# Mutating a minibinder against a Bacillota cyclic nucleotide-binding domain protein

The target is a cyclic nucleotide-binding domain protein from unclassified Bacillota.

Target sequence: MDEIFQLLDYLGIQSQSTIQTYARLAQRRHLKKGECLYYGGEDSTNLYFLISGILRGFTVSASGKEYTECILHKYGHAHIGMIGMDDRQEFKLNKNLEALTEADLIYFDVRPIIKELPNSIEFLRVYVKKLEESYAQMWEVREIMRESAQARYAWFQRTYPKLQNIMQLKDVATFLGITPVTLSRIRARETISAEKDDAT

Starting minibinder: MSELDKQFREAMKRLQRLKVLVKKLDESAEKEFDELYKLLDDFRKSLYENGYSEEEIEEAYNRVLKLLSRYRKLYEELKERNK

Modelled complex:
Amino acid sequence: MDEIFQLLDYLGIQSQSTIQTYARLAQRRHLKKGECLYYGGEDSTNLYFLISGILRGFTVSASGKEYTECILHKYGHAHIGMIGMDDRQEFKLNKNLEALTEADLIYFDVRPIIKELPNSIEFLRVYVKKLEESYAQMWEVREIMRESAQARYAWFQRTYPKLQNIMQLKDVATFLGITPVTLSRIRARETISAEKDDAT
Amino acid sequence: MSELDKQFREAMKRLQRLKVLVKKLDESAEKEFDELYKLLDDFRKSLYENGYSEEEIEEAYNRVLKLLSRYRKLYEELKERNK
Repeated sequence: MDEIFQLLDYLGIQSQSTIQTYARLAQRRHLKKGECLYYGGEDSTNLYFLISGILRGFTVSASGKEYTECILHKYGHAHIGMIGMDDRQEFKLNKNLEALTEADLIYFDVRPIIKELPNSIEFLRVYVKKLEESYAQMWEVREIMRESAQARYAWFQRTYPKLQNIMQLKDVATFLGITPVTLSRIRARETISAEKDDAT
Repeated sequence: MSELDKQFREAMKRLQRLKVLVKKLDESAEKEFDELYKLLDDFRKSLYENGYSEEEIEEAYNRVLKLLSRYRKLYEELKERNK
């Protein structure tokens, strides 16, 4: 219960009646490493908030290869399925969410929230903010794809300083849009340069 | 990760591959549909033989079947749209 109130405070939900409604509707999910929170194509009207741990989003190509698309790694990072008014399968996300570590989430079915709350503006503002954050992250990843392989890896190290010890090389490579061989060579060059600089 | 979880994860990944083939109107989609229906039968039998409850098996089976049916419907709709 304290975790739920902490999340609601983080989200800026302050009305006592609203807090009690959200606390009643809040659900918890625990994931073991390798477990998926969400499989692409399935129905979901849930808004998920990361409490602890790290997840990746990945897709599967026509050849069966996995591509890492996004990473959730900060408290309050949200995953929003395509819960829109149009349930047609072509609009549902084909993205899976996999725990890279043990993870805990709090989530809400948005449909009863929309129906029950006389002040849906408060939740809608949170929902829009989290959508905007997701969009900005996707746009940043798209922008980095125009840069050299070396610059992409430097950006990854800066943006996700702990993930290189958690993610497999192949999954970092697909996230950055480079081959595992290219990434291995970049990492090797950086090690050699660091050792040379230290020696001088 | 349990045997059920491993087999379910692989089935869901194959379904996502199928969705990509369907959206491209790739002719190999029909073969993938056939293979996934066979996978469903093998999946149910394997899990039963491994001692999973009928409830666990039915839940996993129905989730895969639901998506398979949806992708069949989508495939037929896209073919009609492209006539």

All structures and binding effects described here come from computational prediction, and none is measured.

## The surface around target G34 and E98

The first variant combines R9S and R70K, and the predicted effect is strongly negative. In the starting design, R9 on the binder's first helix hydrogen bonds to the backbone of target G34 and forms salt bridges with E66 and E98. R70, on the third helix, pairs with target D43 and rests against Q89. The variant has no reliable modelled pose. Serine gives up both charge and reach while lysine keeps the charge, so R9S is the likelier cause, though the mutations are not separated.

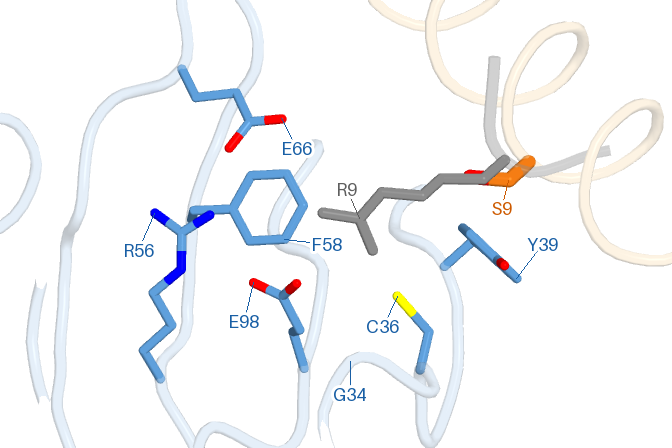
R9S beside target G34, E66 and E98, with the old side chain in gray, the new one in orange and target residues in blue. Dashes in these pictures mark polar contacts in a single prediction; the text follows the consensus of the predictions, so the two can differ.

With R9K and L65M, the modelled interface improves. Binder K9 keeps the G34 hydrogen bond and the E98 salt bridge, gives up E66, and lies against target C36 and Y39. It also avoids the arginine's close approach to the like-charged target R56. Elsewhere, binder M1 gains contact with G34, and binder K13 shifts its packing from E66 to F58. Position 65 makes no lasting target contact with either residue, which suggests that the slimmer cation at 9 is the useful change. This variant becomes the parent sequence, carrying both mutations forward.

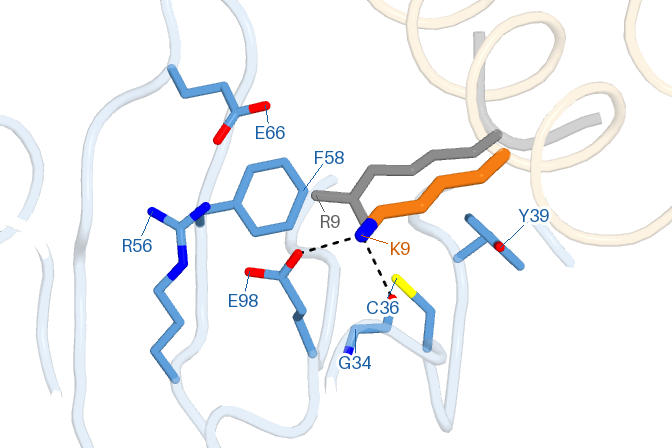
R9K with target G34, C36, Y39, R56, E66 and E98.

## The face formed by target Y39, E42, F58 and E66

K13F together with Y71L is predicted to be very harmful. In the parent, binder K13 lays its hydrocarbon stem on target F58 and V60 and ends in a salt bridge with E66. Phenylalanine is hydrophobic but cannot pair with the acid. Binder Y71 only grazes target G40, G41 and Q89, so the lost lysine seems the better explanation for why no convincing complex emerges.

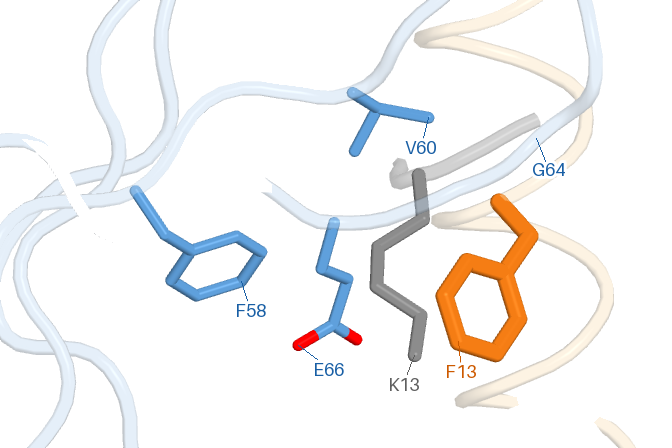
K13F, superimposed on the parent's pose, near target F58, V60 and E66.

Predicted affinity falls sharply with M12Q and L21Y. Binder M12 sits against target Y39 and E42, where a flexible, nonpolar side chain can follow the face of the aromatic ring. Glutamine has a similar length but brings an amide that is costly to bury. Binder L21 just brushes target A62, and a tyrosine there might crowd the loop. Either change could account for the uncertain placement of the binder.

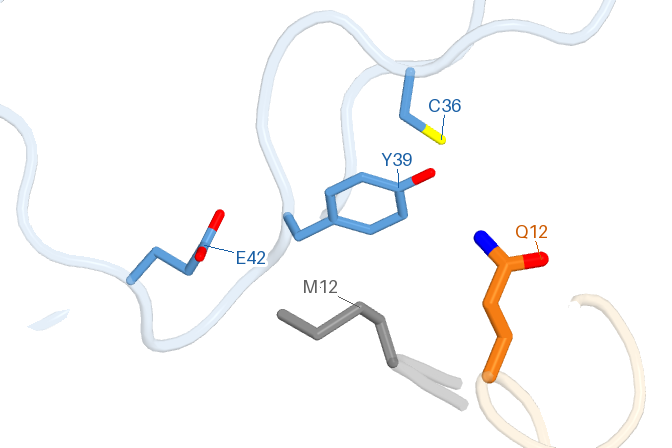
M12Q, overlaid on the parent's pose, with target C36, Y39 and E42.

The next variant carries K9A and R70Y and is predicted to be severely deleterious, with no dependable binding geometry. Alanine cannot reproduce the contacts of binder K9 with target G34, C36, Y39 and E98, and tyrosine cannot form the salt bridge of R70 with target D43. As with R9S, a short, uncharged residue at 9 accompanies a large loss, but again position 70 changes too.

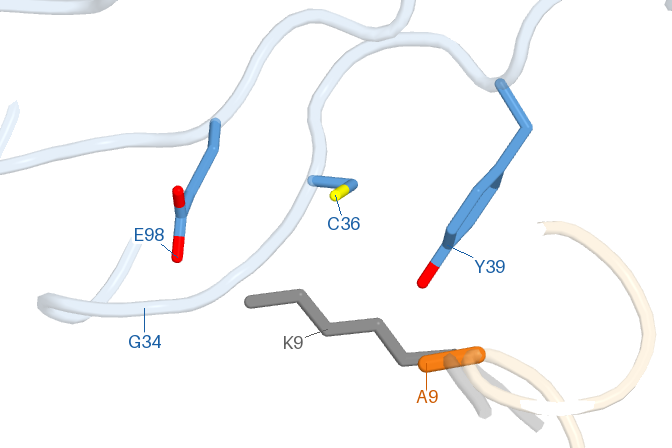
K9A next to target G34, C36, Y39 and E98.

For F8Y with K13E, the predicted effect is heavily negative. Binder F8 leans on target Y39, and tyrosine keeps that ring while adding a hydroxyl. K13E is more drastic, placing an acid where the lysine paired with target E66. Charge repulsion is a plausible reason that the model cannot settle on a pose, although F8Y may contribute.

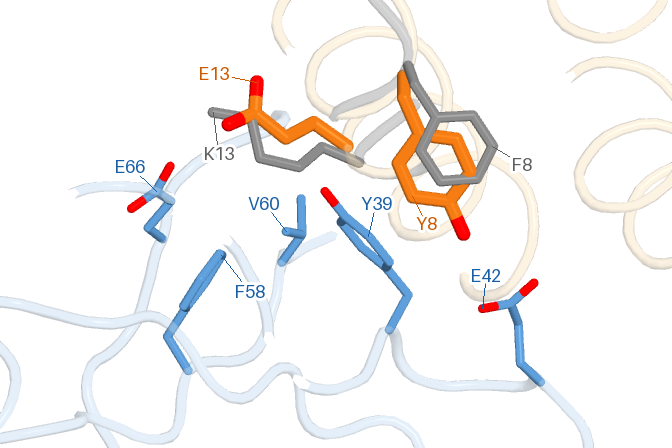
K13E and F8Y, placed on the parent's pose, with target Y39, E42, F58, V60 and E66.

When D5M and R63M are introduced, the modelled interface deteriorates greatly. Here a pose survives. Binder D5 has no steady partner in the parent, and M5 makes only glancing contact with target Y39. Binder R63 forms a salt bridge with target E42, whereas M63 holds no lasting contact. Binder M12 also loses E42, and binder Q16 loses target V60. The R63 salt bridge may therefore help to keep the neighbouring first helix seated.

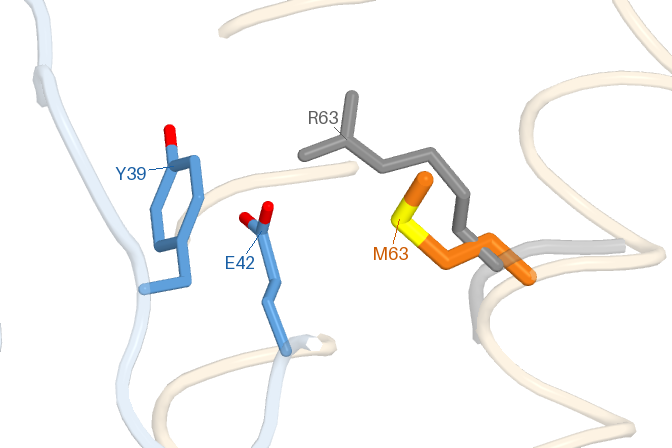
R63M near target Y39 and E42.

## The target loop at A62 and the region around Q89

V20A and R70E come next, and predicted affinity rises. Binder A20 still touches target A62, as the valine did. Binder E70 gives up the salt bridge to target D43 and now sits near that like charge, but it hydrogen bonds to Q89 and packs against it. Binder K19 also gains a hydrogen bond to Q89. These polar contacts may outweigh the repulsion, or the smaller residue at 20 may let the helix settle more comfortably. Both mutations enter the parent sequence. Since R70 is dispensable here, the earlier losses with R9S and K9A point more firmly to position 9.

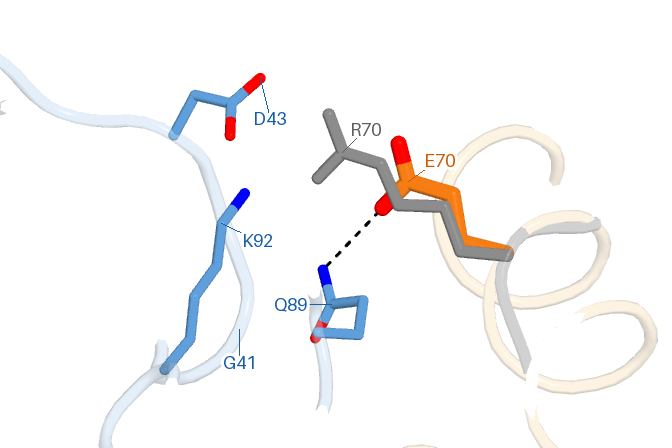
R70E with target G41, D43, Q89 and K92.

The pair F8L and R17K is predicted to be roughly neutral. Binder L8 lies on target Y39 as F8 does, suggesting that this contact needs a nonpolar surface more than an aromatic ring. Binder R17 hydrogen bonds to the backbone of target A62 and rests on A62 and G64. K17 loses the hydrogen bond but runs along A62, S63 and G64, which may compensate. Neither mutation is kept.

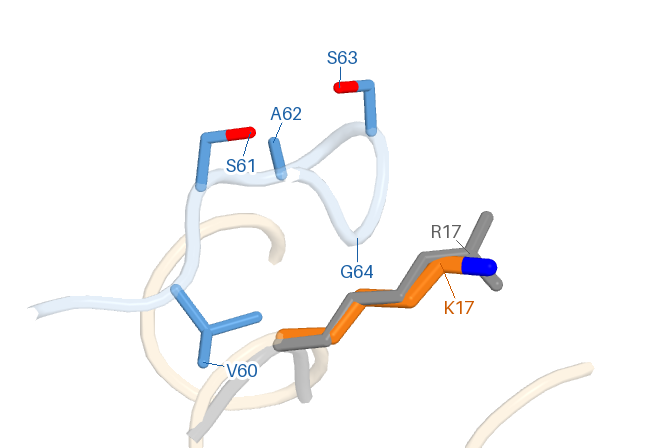
R17K alongside target A62, S63 and G64.

## Target V60, N94 and N96 and the surrounding interface

Combining Q16N with R17K makes the modelled interface deteriorate badly, leaving no trustworthy pose. In the parent, binder Q16 packs against target V60 and N94, takes part in a backbone hydrogen bond with N94, and hydrogen bonds to N96. Asparagine keeps the amide but is one methylene shorter and may not reach these partners. R17K is tolerated alongside F8L, so suspicion falls on Q16N.

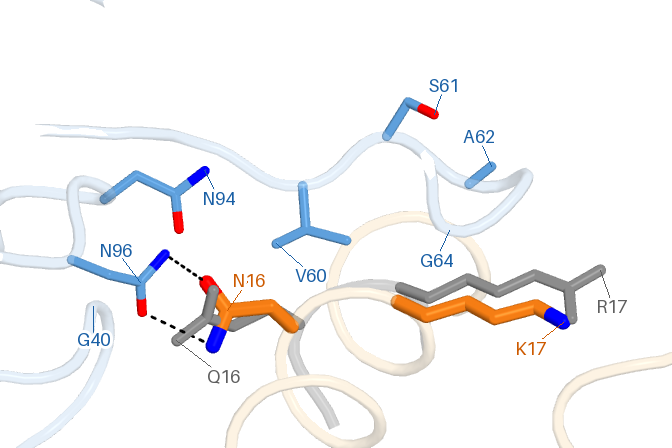
Q16N and R17K with target V60, A62, G64, N94 and N96.

Q16N paired with K83S is predicted to be highly deleterious. K83 is the binder's last residue and has no steady contact with the target. The lack of a well-defined complex is more readily explained by the shorter amide at 16 failing to reach target N94 and N96.

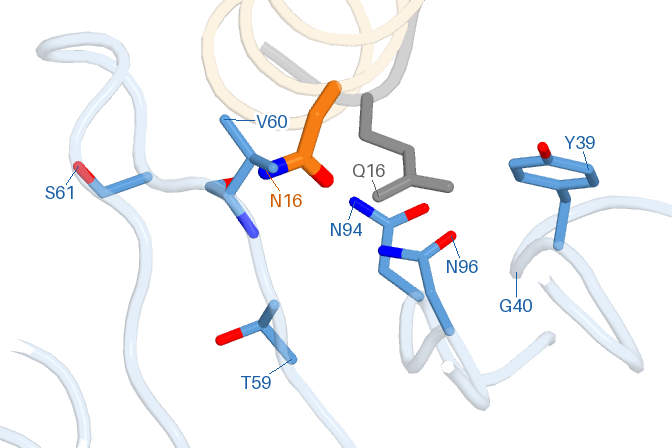
Q16N, superimposed on the parent's pose, near target V60, N94 and N96.

A variant with L15V and D34E is predicted to be harmless, with no clear gain. Neither binder position, on the first and second helices respectively, holds a lasting target contact before or after. Binder K19 does lose hydrogen bonds to target Q89 and the K92 backbone, and binder L74 loses contact with target E90, so those interactions appear to have some slack. The parent sequence stays as it is.

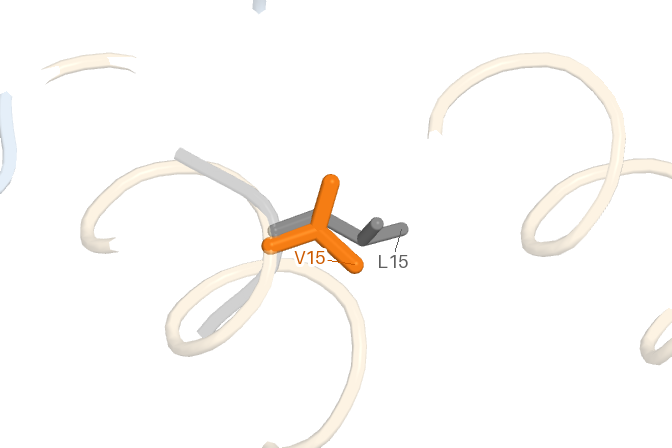
L15V, with no target residue close enough to be drawn.

With Q16N and L40I, predicted affinity falls steeply and the binder's position becomes uncertain. Binder L40 is on the second helix and makes no steady target contact. A β-branched isoleucine could disturb that helix, but the shared feature with the earlier losses is the removal of glutamine from its site at target V60, N94 and N96.

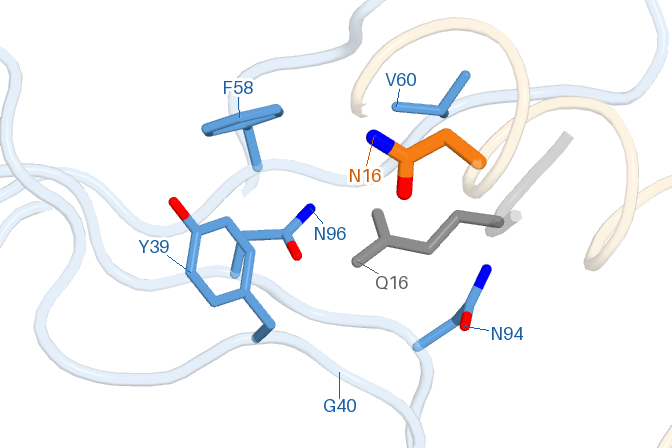
Q16N, overlaid on the parent's pose, with target F58, V60, N94 and N96.

K13E with R81I has a strongly negative predicted effect. Reversing the charge of binder K13 would set a carboxylate against target E66, and isoleucine at 81 cannot keep the salt bridge to target E90. No credible pose is found. This fits the other substitutions at 13, though the share due to R81I is unknown.

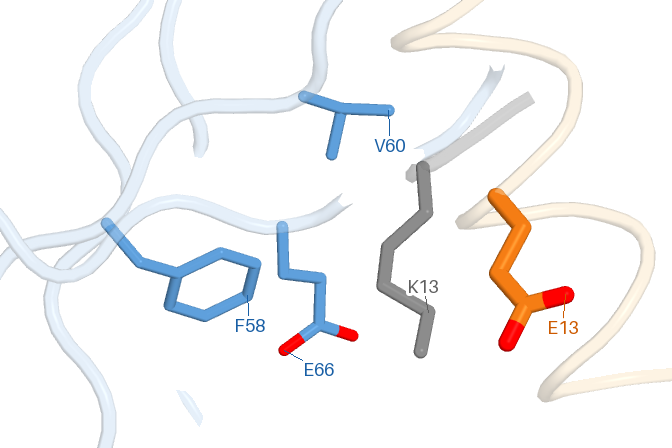
K13E, placed on the parent's pose, beside target F58, V60 and E66.

F8L combined with Q16N is predicted to be very harmful, again without a reliable pose. Leucine at binder position 8 preserves the contact with target Y39 in the earlier, neutral variant. Every variant containing Q16N fares poorly whatever accompanies it, which strongly suggests that the full length of glutamine is needed to reach target N94 and N96.

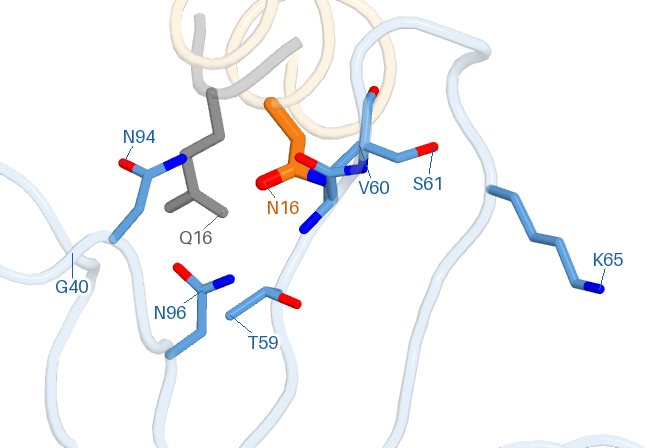
Q16N, superimposed on the parent's pose, among target V60, S61, N94 and N96.

## What the target wants from a binder

The best design carries R9K, V20A, L65M and R70E. It has a confidently modelled interface and is predicted to improve on the starting design.

Final sequence: MSELDKQFKEAMKRLQRLKALVKKLDESAEKEFDELYKLLDDFRKSLYENGYSEEEIEEAYNRVMKLLSEYRKLYEELKERNK

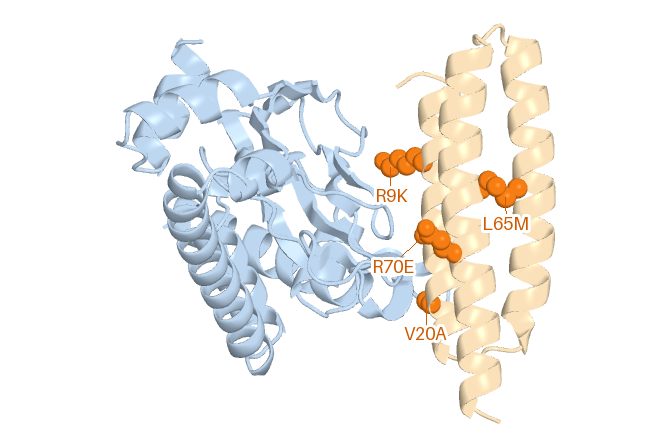
The final complex, with the target in pale blue, the binder in pale orange and side chains that differ from the start as orange spheres.

The predictions favor an interface carried by the binder's first helix and supported by the third, although paired mutations make each assignment an inference. The clearest preference is glutamine at binder position 16, long enough to cover target V60 and hydrogen bond with N94 and N96. Positions 9 and 13 suit lysine, with stems against target Y39 and F58 and charges near E98 and E66, respectively. Nonpolar side chains at binder positions 8 and 12 cover target Y39, and binder R63 is worth keeping for target E42.

There is more freedom toward the edges. Leucine appears acceptable at binder position 8 and lysine at 17, while alanine at 20 and glutamate at 70 are favored together, facing target A62 and Q89. The predictions argue against shortening the side chain at 9 or 16, removing or reversing the charge at 13, and neutralizing 63. With less certainty, they also discourage a polar residue at 12 or a bulky one at 21.